The target was a RidA family protein from Dermacoccaceae: MKATISWWDLADTGQTIDSLRRQLEHDGVTEWSKVSGLRVKIWISDPTTDRWGAVMLWDDYADQADTPPNRAAQLIGSPATMRFTADVELIVEGPGEKGLS

The starting binder was a nanobody, numbered sequentially along its chain: QVQLQESGGGLVQAGGSLRLSCAASEHDSSIQAAGWFRQAPGKEREFVAAIDWIGGGTYYADSVKGRFTISRDNAKRTQYLQMSSLKPEDTAVYYCAASTFFNAGNPLANVNYWGQGTQVTVSS

Structure prediction before any mutation:
């Protein structure tokens, strides 16, 4: 299993965390639920550094280059500022969402 | 493990063209960036070109902009460096590189895998 962490520095891009959040609320995130080998995608932001990004967990044989168009990349007009992939050594699920299972 | 294998190096006259290829031995889903460095005798290894393996964006050293083009074929696990308008100053050993890390400001700041190198010689 692989973990991928990516982000955009939004300074001078014409996009904001608010504009990207609104687009996420209106755009079909369900395309990502159909991606072969993707276990989870988490959209993240940091207003203190003006960043938008994602955390993704992949099966080892997943093709990360064969995914739906990245909506943030399209709106910003550039690829991610930073992208990093590493091996997942262990996952432990905590009790945080007990009321929902 | 991923192993990188270069091909396409050789001797070419100034003003000529050459295409380098770099094939990976297997798919590696952790690869985020790929590209080329070069090293002339008595000089430090220098960046030539990079490609964002996921997004497809390309990056070049100023000394090669407009003359060199990097591309990739994901299905073949191969990257290419098309070199045109070659100069004697382009003479070097060319190394292909791949990284699990992509940084738009310095695309190949960290290299996880290196090829063995292929000699390019540009005669006047």
């Amino acid at each position: 299993m692989k973990a991928t962490i990516s982000w955009w520095d939004l300074a001078d891009t014409g996009q904001t965390i608010d504009s990207l959040r609104r687009q996420l609320e209106h755009d079909g995130v369900t395309e990502w639920s159909k991606v072969s080998g993707l276990r989870v995608k988490i959209w993240i932001s940091d207003p203190t550094t003006d960043r938008w990004g994602a955390v993704m967990l992949w099966d080892d044989y997943a093709d990360q280059a064969d995914t739906p168009p990245n909506r943030a990349a399209q709106l910003i007009g550039s690829p991610a500022t930073m992208r990093f992939t590493a091996d997942v050594e262990l996952i432990v699920e905590g009790p945080g969402e007990k009321g929902l299972s | 493990q991923v192993q990188l294998q270069e091909s396409g190096g050789g001797l070419v006259q100034a003003g000529g063209s050459l295409r380098l290829s770099c094939a990976a031995s297997e798919h590696d889903s952790s690869i985020q960036a790929a590209g080329w460095f070069r090293q002339a005798p008595g000089k430090e290894r220098e960046f030539v070109a990079a490609i964002d393996w996921i997004g497809g964006g390309t990056y070049y050293a100023d000394s090669v902009k407009g003359r060199f083009t990097i591309s990739r074929d994901n299905a073949k696990r191969t990257q290419y460096l098309q070199m045109s308008s070659l100069k004697p100053e382009d003479t070097a050993v060319y190394y292909c590189a791949a990284s699990t890390f992509f940084n738009a400001g310095n695309p190949l700041a960290n290299v996880n895998y290196w090829g063995q190198g292929t000699q390019v010689t540009v005669s006047s």

All structures and effects on binding described here came from computation, not experiment.

The first design carried F101V in CDR3, where Phe101 had packed against the target's Met82 and Phe84. Predicted binding was stronger than for the starting nanobody. Val101 touched only Phe84, while the binder's Phe102 gained contact with the target's Pro79, so an aliphatic side chain may have let the loop settle better. This became the working design.

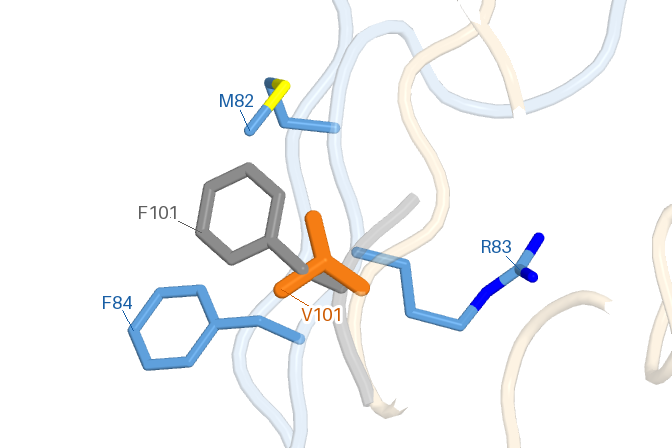
F101V beside target Met82, Arg83 and Phe84, with the old side chain gray, the new one orange and target residues blue. Here and below, any dashes link polar atoms that lie close in one sampled model; the text counts only contacts that most of the models share.

I54E replaced a CDR2 isoleucine lying against the target's Gln64, Ala65 and Arg83. Computed affinity decreased relative to the working design. Glu54 formed a salt bridge with Arg83 but left the other residues, and the binder's Ser29 lost its hydrogen bonds. The charge pair apparently could not make up for those losses.

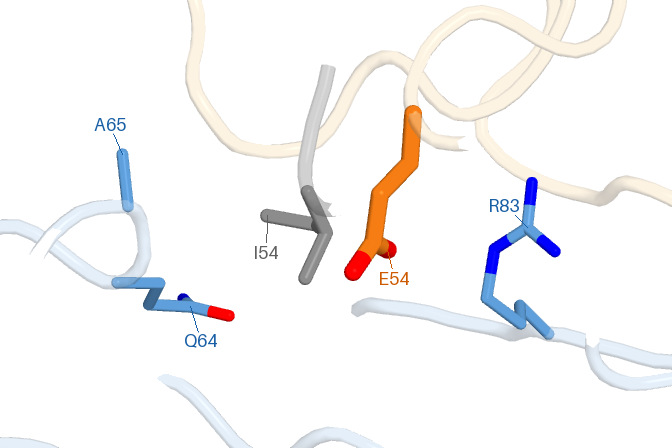
I54E with target Gln64, Ala65 and Arg83.

I54W put tryptophan at the same site. This binder was predicted to grip the target far worse. No reliable pose emerged, although the bulky ring may have been too large for the space.

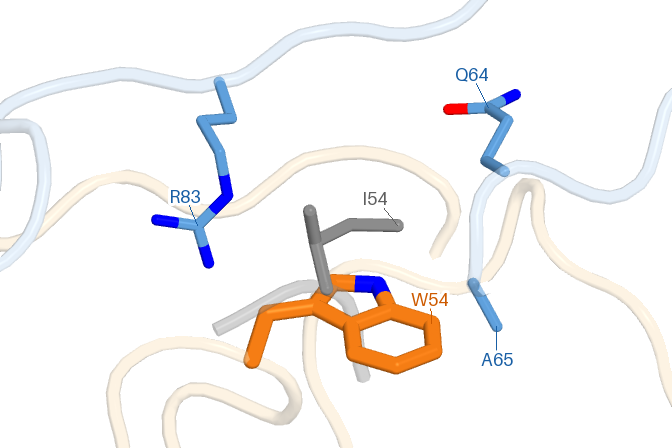
I54W with target Gln64, Ala65 and Arg83.

H27K changed a CDR1 histidine that touched the target's Tyr61 and hydrogen-bonded to the Ala62 backbone. Modelled binding remained about the same. Lys27 instead made a salt bridge with the target's Asp63, seemingly an even exchange, and His27 was retained.

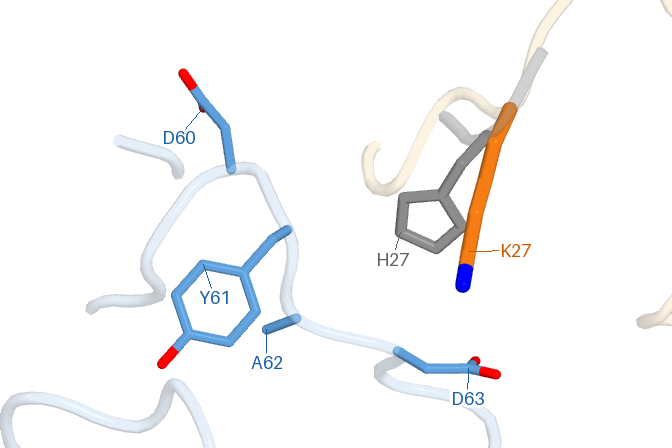
H27K near target residues Asp60 to Asp63.

V101P altered the binder's contact with target Phe84. Binding was expected to weaken, and the complex could not be modelled confidently. Proline may have distorted a stretch whose flanking residues formed backbone hydrogen bonds with the target strand.

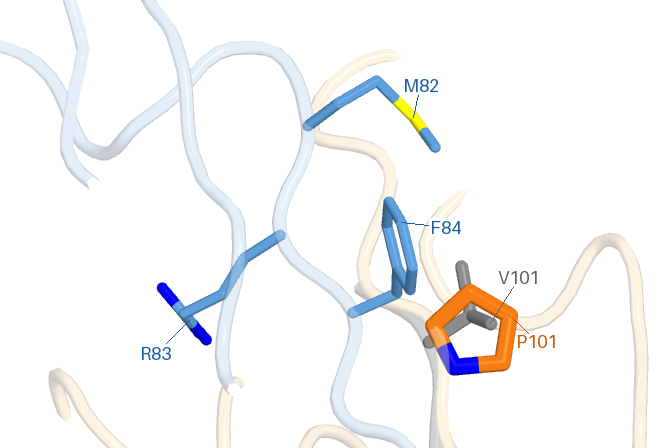
V101P with target Met82, Arg83 and Phe84.

F102A removed a CDR3 ring that rested on the target's Pro79 and Arg83, from a residue also paired with the Arg83 backbone. Predicted binding was lower than for the working design. The pose was uncertain, but alanine was probably too small to replace the ring's packing.

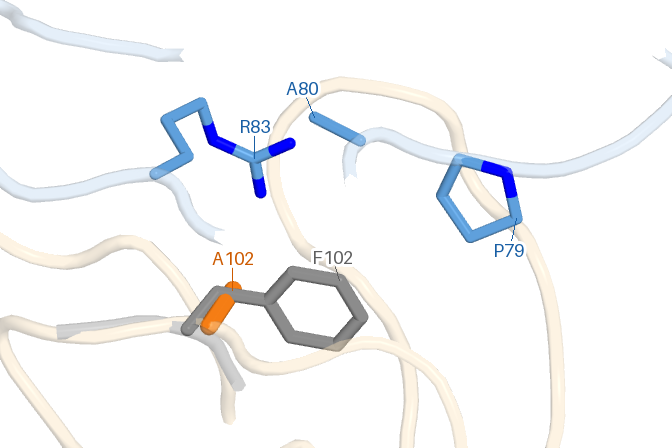
F102A with target Pro79, Ala80 and Arg83.

The next design combined S29N, D52E and V101T. Ser29 in CDR1 had hydrogen-bonded to the target's Asp60 and Gln64, Asp52 in CDR2 had formed a salt bridge with Arg83, and Val101 had touched Phe84. Computed affinity decreased sharply. No dependable pose was found, and this design alone could not assign the loss to any one mutation.

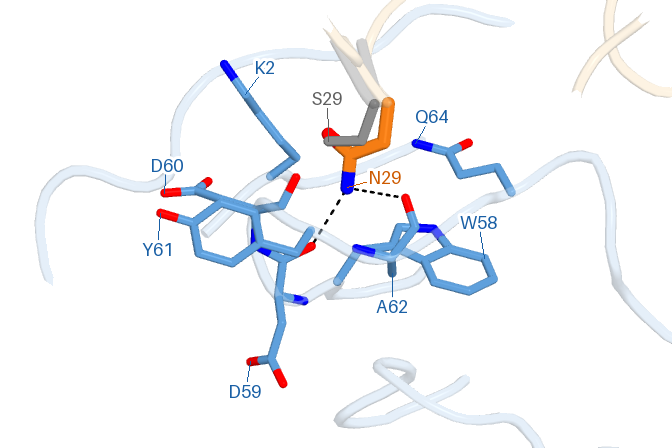
S29N near target Lys2, Asp59, Asp60 and Gln64.

D52V, F102L and N103L together changed the binder's salt bridge to Arg83, its ring against Pro79 and Arg83, and its CDR3 contact with Met82. The modelled grip was much worse, with no trustworthy pose. Removing both a charge and a ring around the target's Arg83 was a plausible cause, though their shares were unresolved.

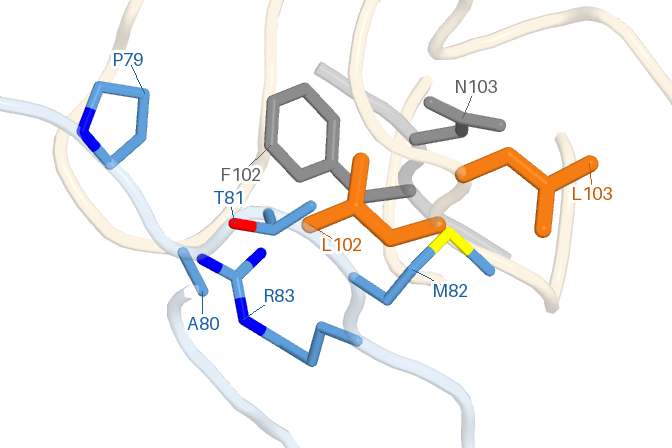
F102L and N103L laid onto the earlier design's pose, with target residues Pro79 to Arg83.

S29N was then made alone, replacing the serine bonded to target Asp60 and Gln64. Predicted binding improved. Asn29 hydrogen-bonded to the Asp59 backbone and to Gln64, and packed against Ala62 and Gln64; its longer amide side chain apparently suited this polar target loop. The mutation joined the working design, and the result pointed to D52E, V101T or the combination as the source of the earlier loss.

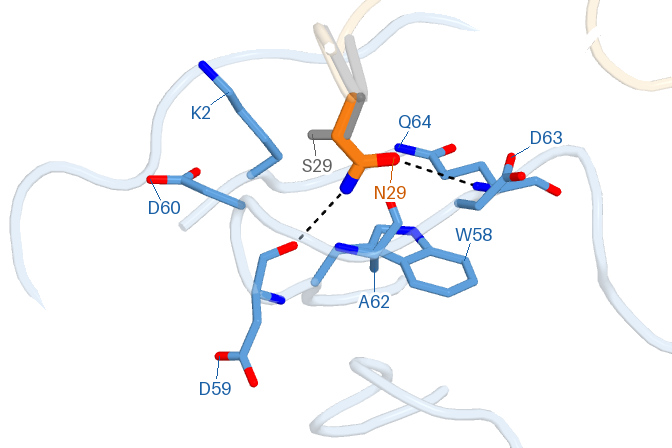
S29N near target Asp59, Asp60, Ala62 and Gln64.

N29G, S30T and F102L changed that asparagine, a CDR1 serine touching the target's Lys2 and Thr85, and the ring against Pro79 and Arg83. Binding was predicted to become much weaker. Thr30 preserved the serine's contacts, but Gly29 kept only its backbone bond to Gln64, Leu102 lost Pro79, and the binder's His27 lost contacts with Asp60 and Tyr61. Thinner contact in both CDR1 and CDR3 may have contributed.

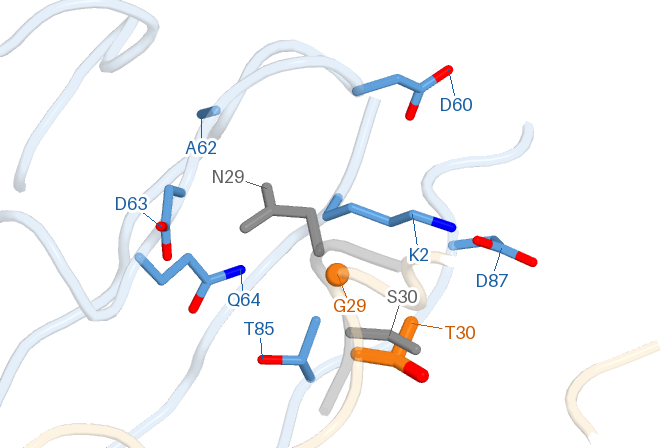
N29G and S30T near target Lys2, Asp60, Gln64 and Thr85.

D52M substituted an uncharged side chain for the aspartate paired with target Arg83. Predicted binding was far lower, and no pose was convincing. This suggested that the salt bridge mattered, and the earlier design containing D52E hinted that its length might matter too.

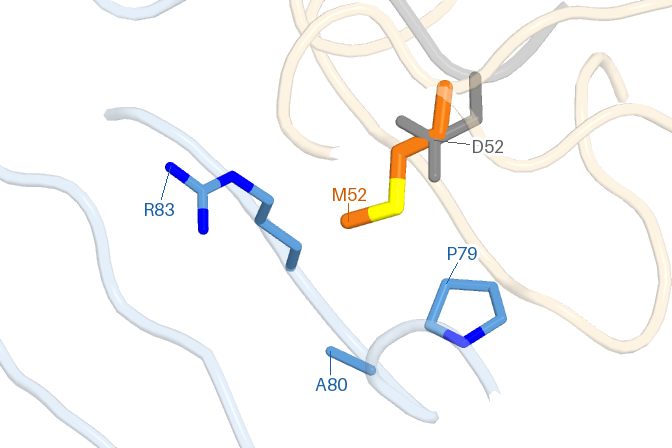
D52M with target Pro79, Ala80 and Arg83.

S30R replaced the serine against the target's Lys2 and Thr85. Computed affinity decreased. Arg30 reached target Asp87 to form a salt bridge, but sat near the like-charged Lys2, while the binder's His27 and Asn29 lost some contacts with the target loop. Disturbance of CDR1 may have outweighed the new pairing.

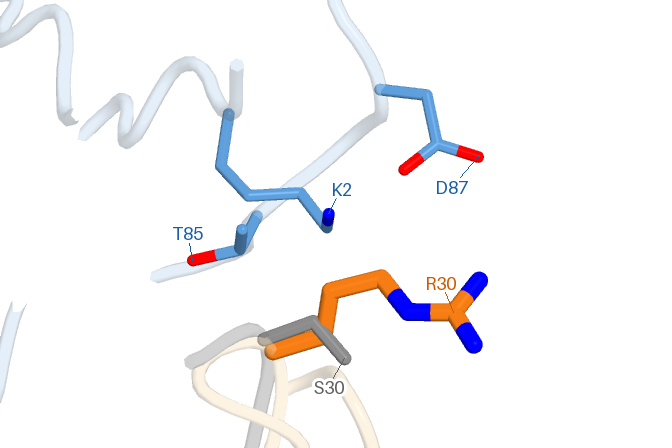
S30R with target Lys2, Thr85 and Asp87.

G57Y added a side chain at a CDR2 position that had no steady target contact. This binder was predicted to grip better. Tyr57 packed against the target's Ser78 and Pro79 and hydrogen-bonded to the Ser78 backbone, probably helping by extending the interface onto unused surface. It was carried forward.

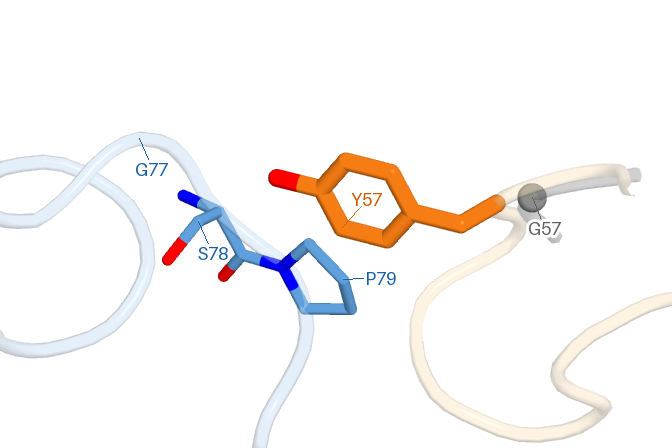
G57Y with target Gly77, Ser78 and Pro79.

S30G, T100R and V101L were introduced together. Ser30 had touched the target's Thr85, Thr100 in CDR3 had paired with the Thr85 backbone, and Val101 had contacted Phe84. Modelled binding improved, and all three entered the working design. Gly30 only grazed the target, and Leu101 spanned Met82 and Phe84. Arg100 kept the backbone pairing and formed a salt bridge with Asp87 despite lying against Lys2, which now hydrogen-bonded to the binder's Asn29. Asp87 may have been better approached from CDR3 than from CDR1, but no mutation could be credited individually.

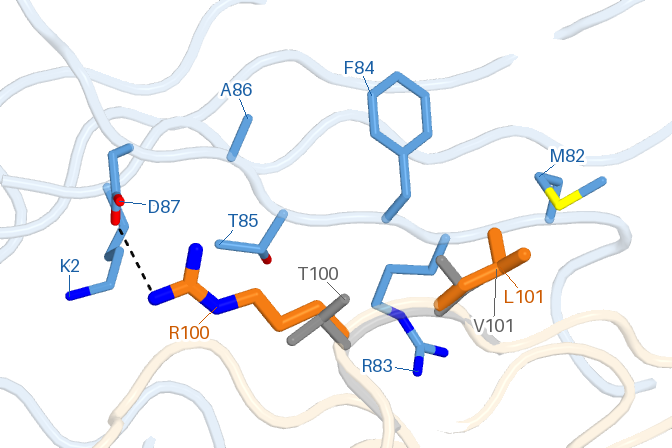
T100R and V101L with target Lys2, Met82, Phe84, Thr85 and Asp87.

Y57E replaced the ring lying on target Ser78 and Pro79. The predicted effect was weaker binding. Glu57 touched only Pro79, and the binder's Ala104 lost contact with that proline. A carboxylate probably covered this uncharged patch less well than an aromatic ring.

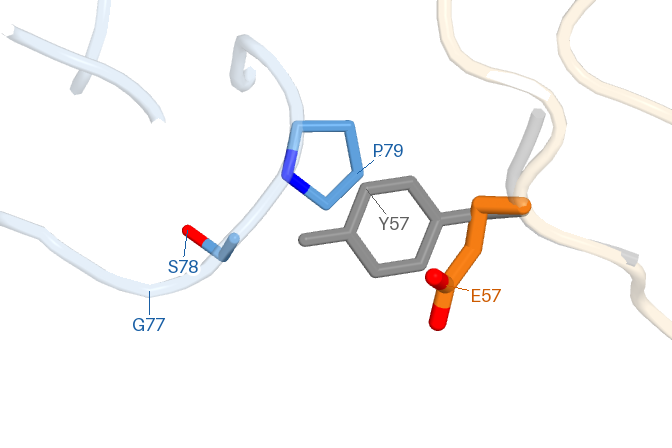
Y57E with target Gly77, Ser78 and Pro79.

N29H, G30L and Y57F changed the asparagine bonded to the target's Lys2, Asp59, Ala62 and Gln64, the glycine beside it, and the tyrosine on Ser78 and Pro79. Predicted binding was far lower. Phe57 preserved the ring's packing and Leu30 touched Lys2 and Thr85, but His29 lay against Lys2 and Asp63 without the asparagine's hydrogen bonds. The binder's Gln32 also lost its bond to Gln64. Disruption of CDR1 seemed the likeliest cause, although no mutation was isolated.

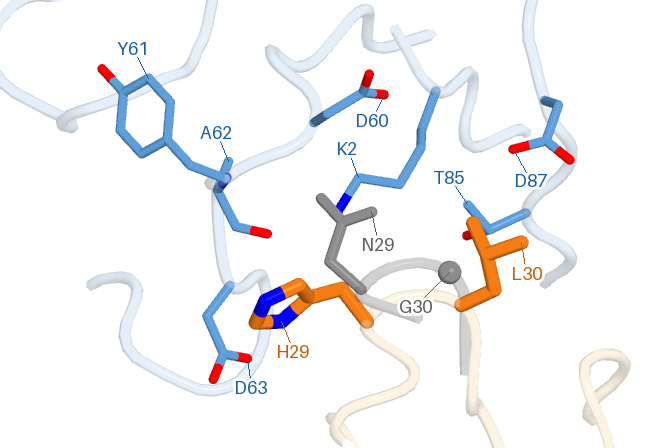
N29H and G30L near target Lys2, Asp60, Asp63 and Thr85.

The best design carried S29N, S30G, G57Y, T100R and, by way of valine, F101L. It had a confidently modelled interface and was predicted to bind far better than the starting nanobody.

Its sequence was: QVQLQESGGGLVQAGGSLRLSCAASEHDNGIQAAGWFRQAPGKEREFVAAIDWIGGYTYYADSVKGRFTISRDNAKRTQYLQMSSLKPEDTAVYYCAASRLFNAGNPLANVNYWGQGTQVTVSS

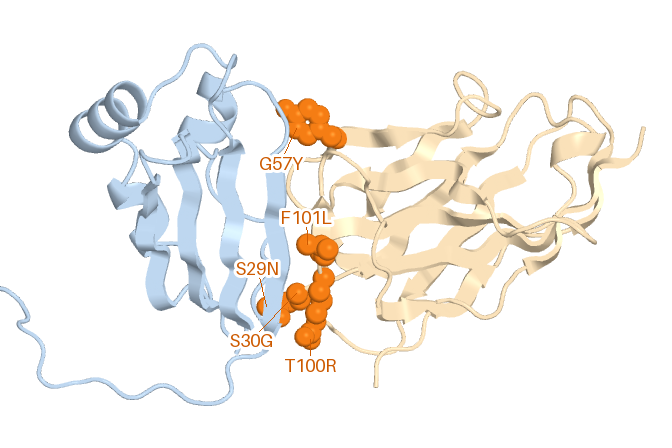
The final complex, with the target pale blue, the binder pale orange and side chains differing from the start as orange spheres.

Overall, the predictions favored a CDR3 that paired its backbone with the target strand at Thr81, Arg83 and Thr85. They favored an aliphatic residue at binder position 101 against Phe84, a phenylalanine at 102 over Pro79 and Arg83, and, less certainly, Arg100 reaching Asp87. In CDR2, they favored Asp52 opposite Arg83, a moderately sized hydrophobic residue at 54, and an aromatic ring at 57 on Ser78 and Pro79. In CDR1, they favored Asn29 hydrogen-bonding to the target loop from Asp59 to Gln64, with a small neighbor at 30, while position 27 accepted histidine or lysine.

The predictions disfavored proline at 101, alanine at 102, loss of the charge at 52, tryptophan at 54, glutamate at 54 or 57, and arginine at 30. A new salt bridge alone did not improve predicted binding when existing packing or hydrogen bonds were lost with it.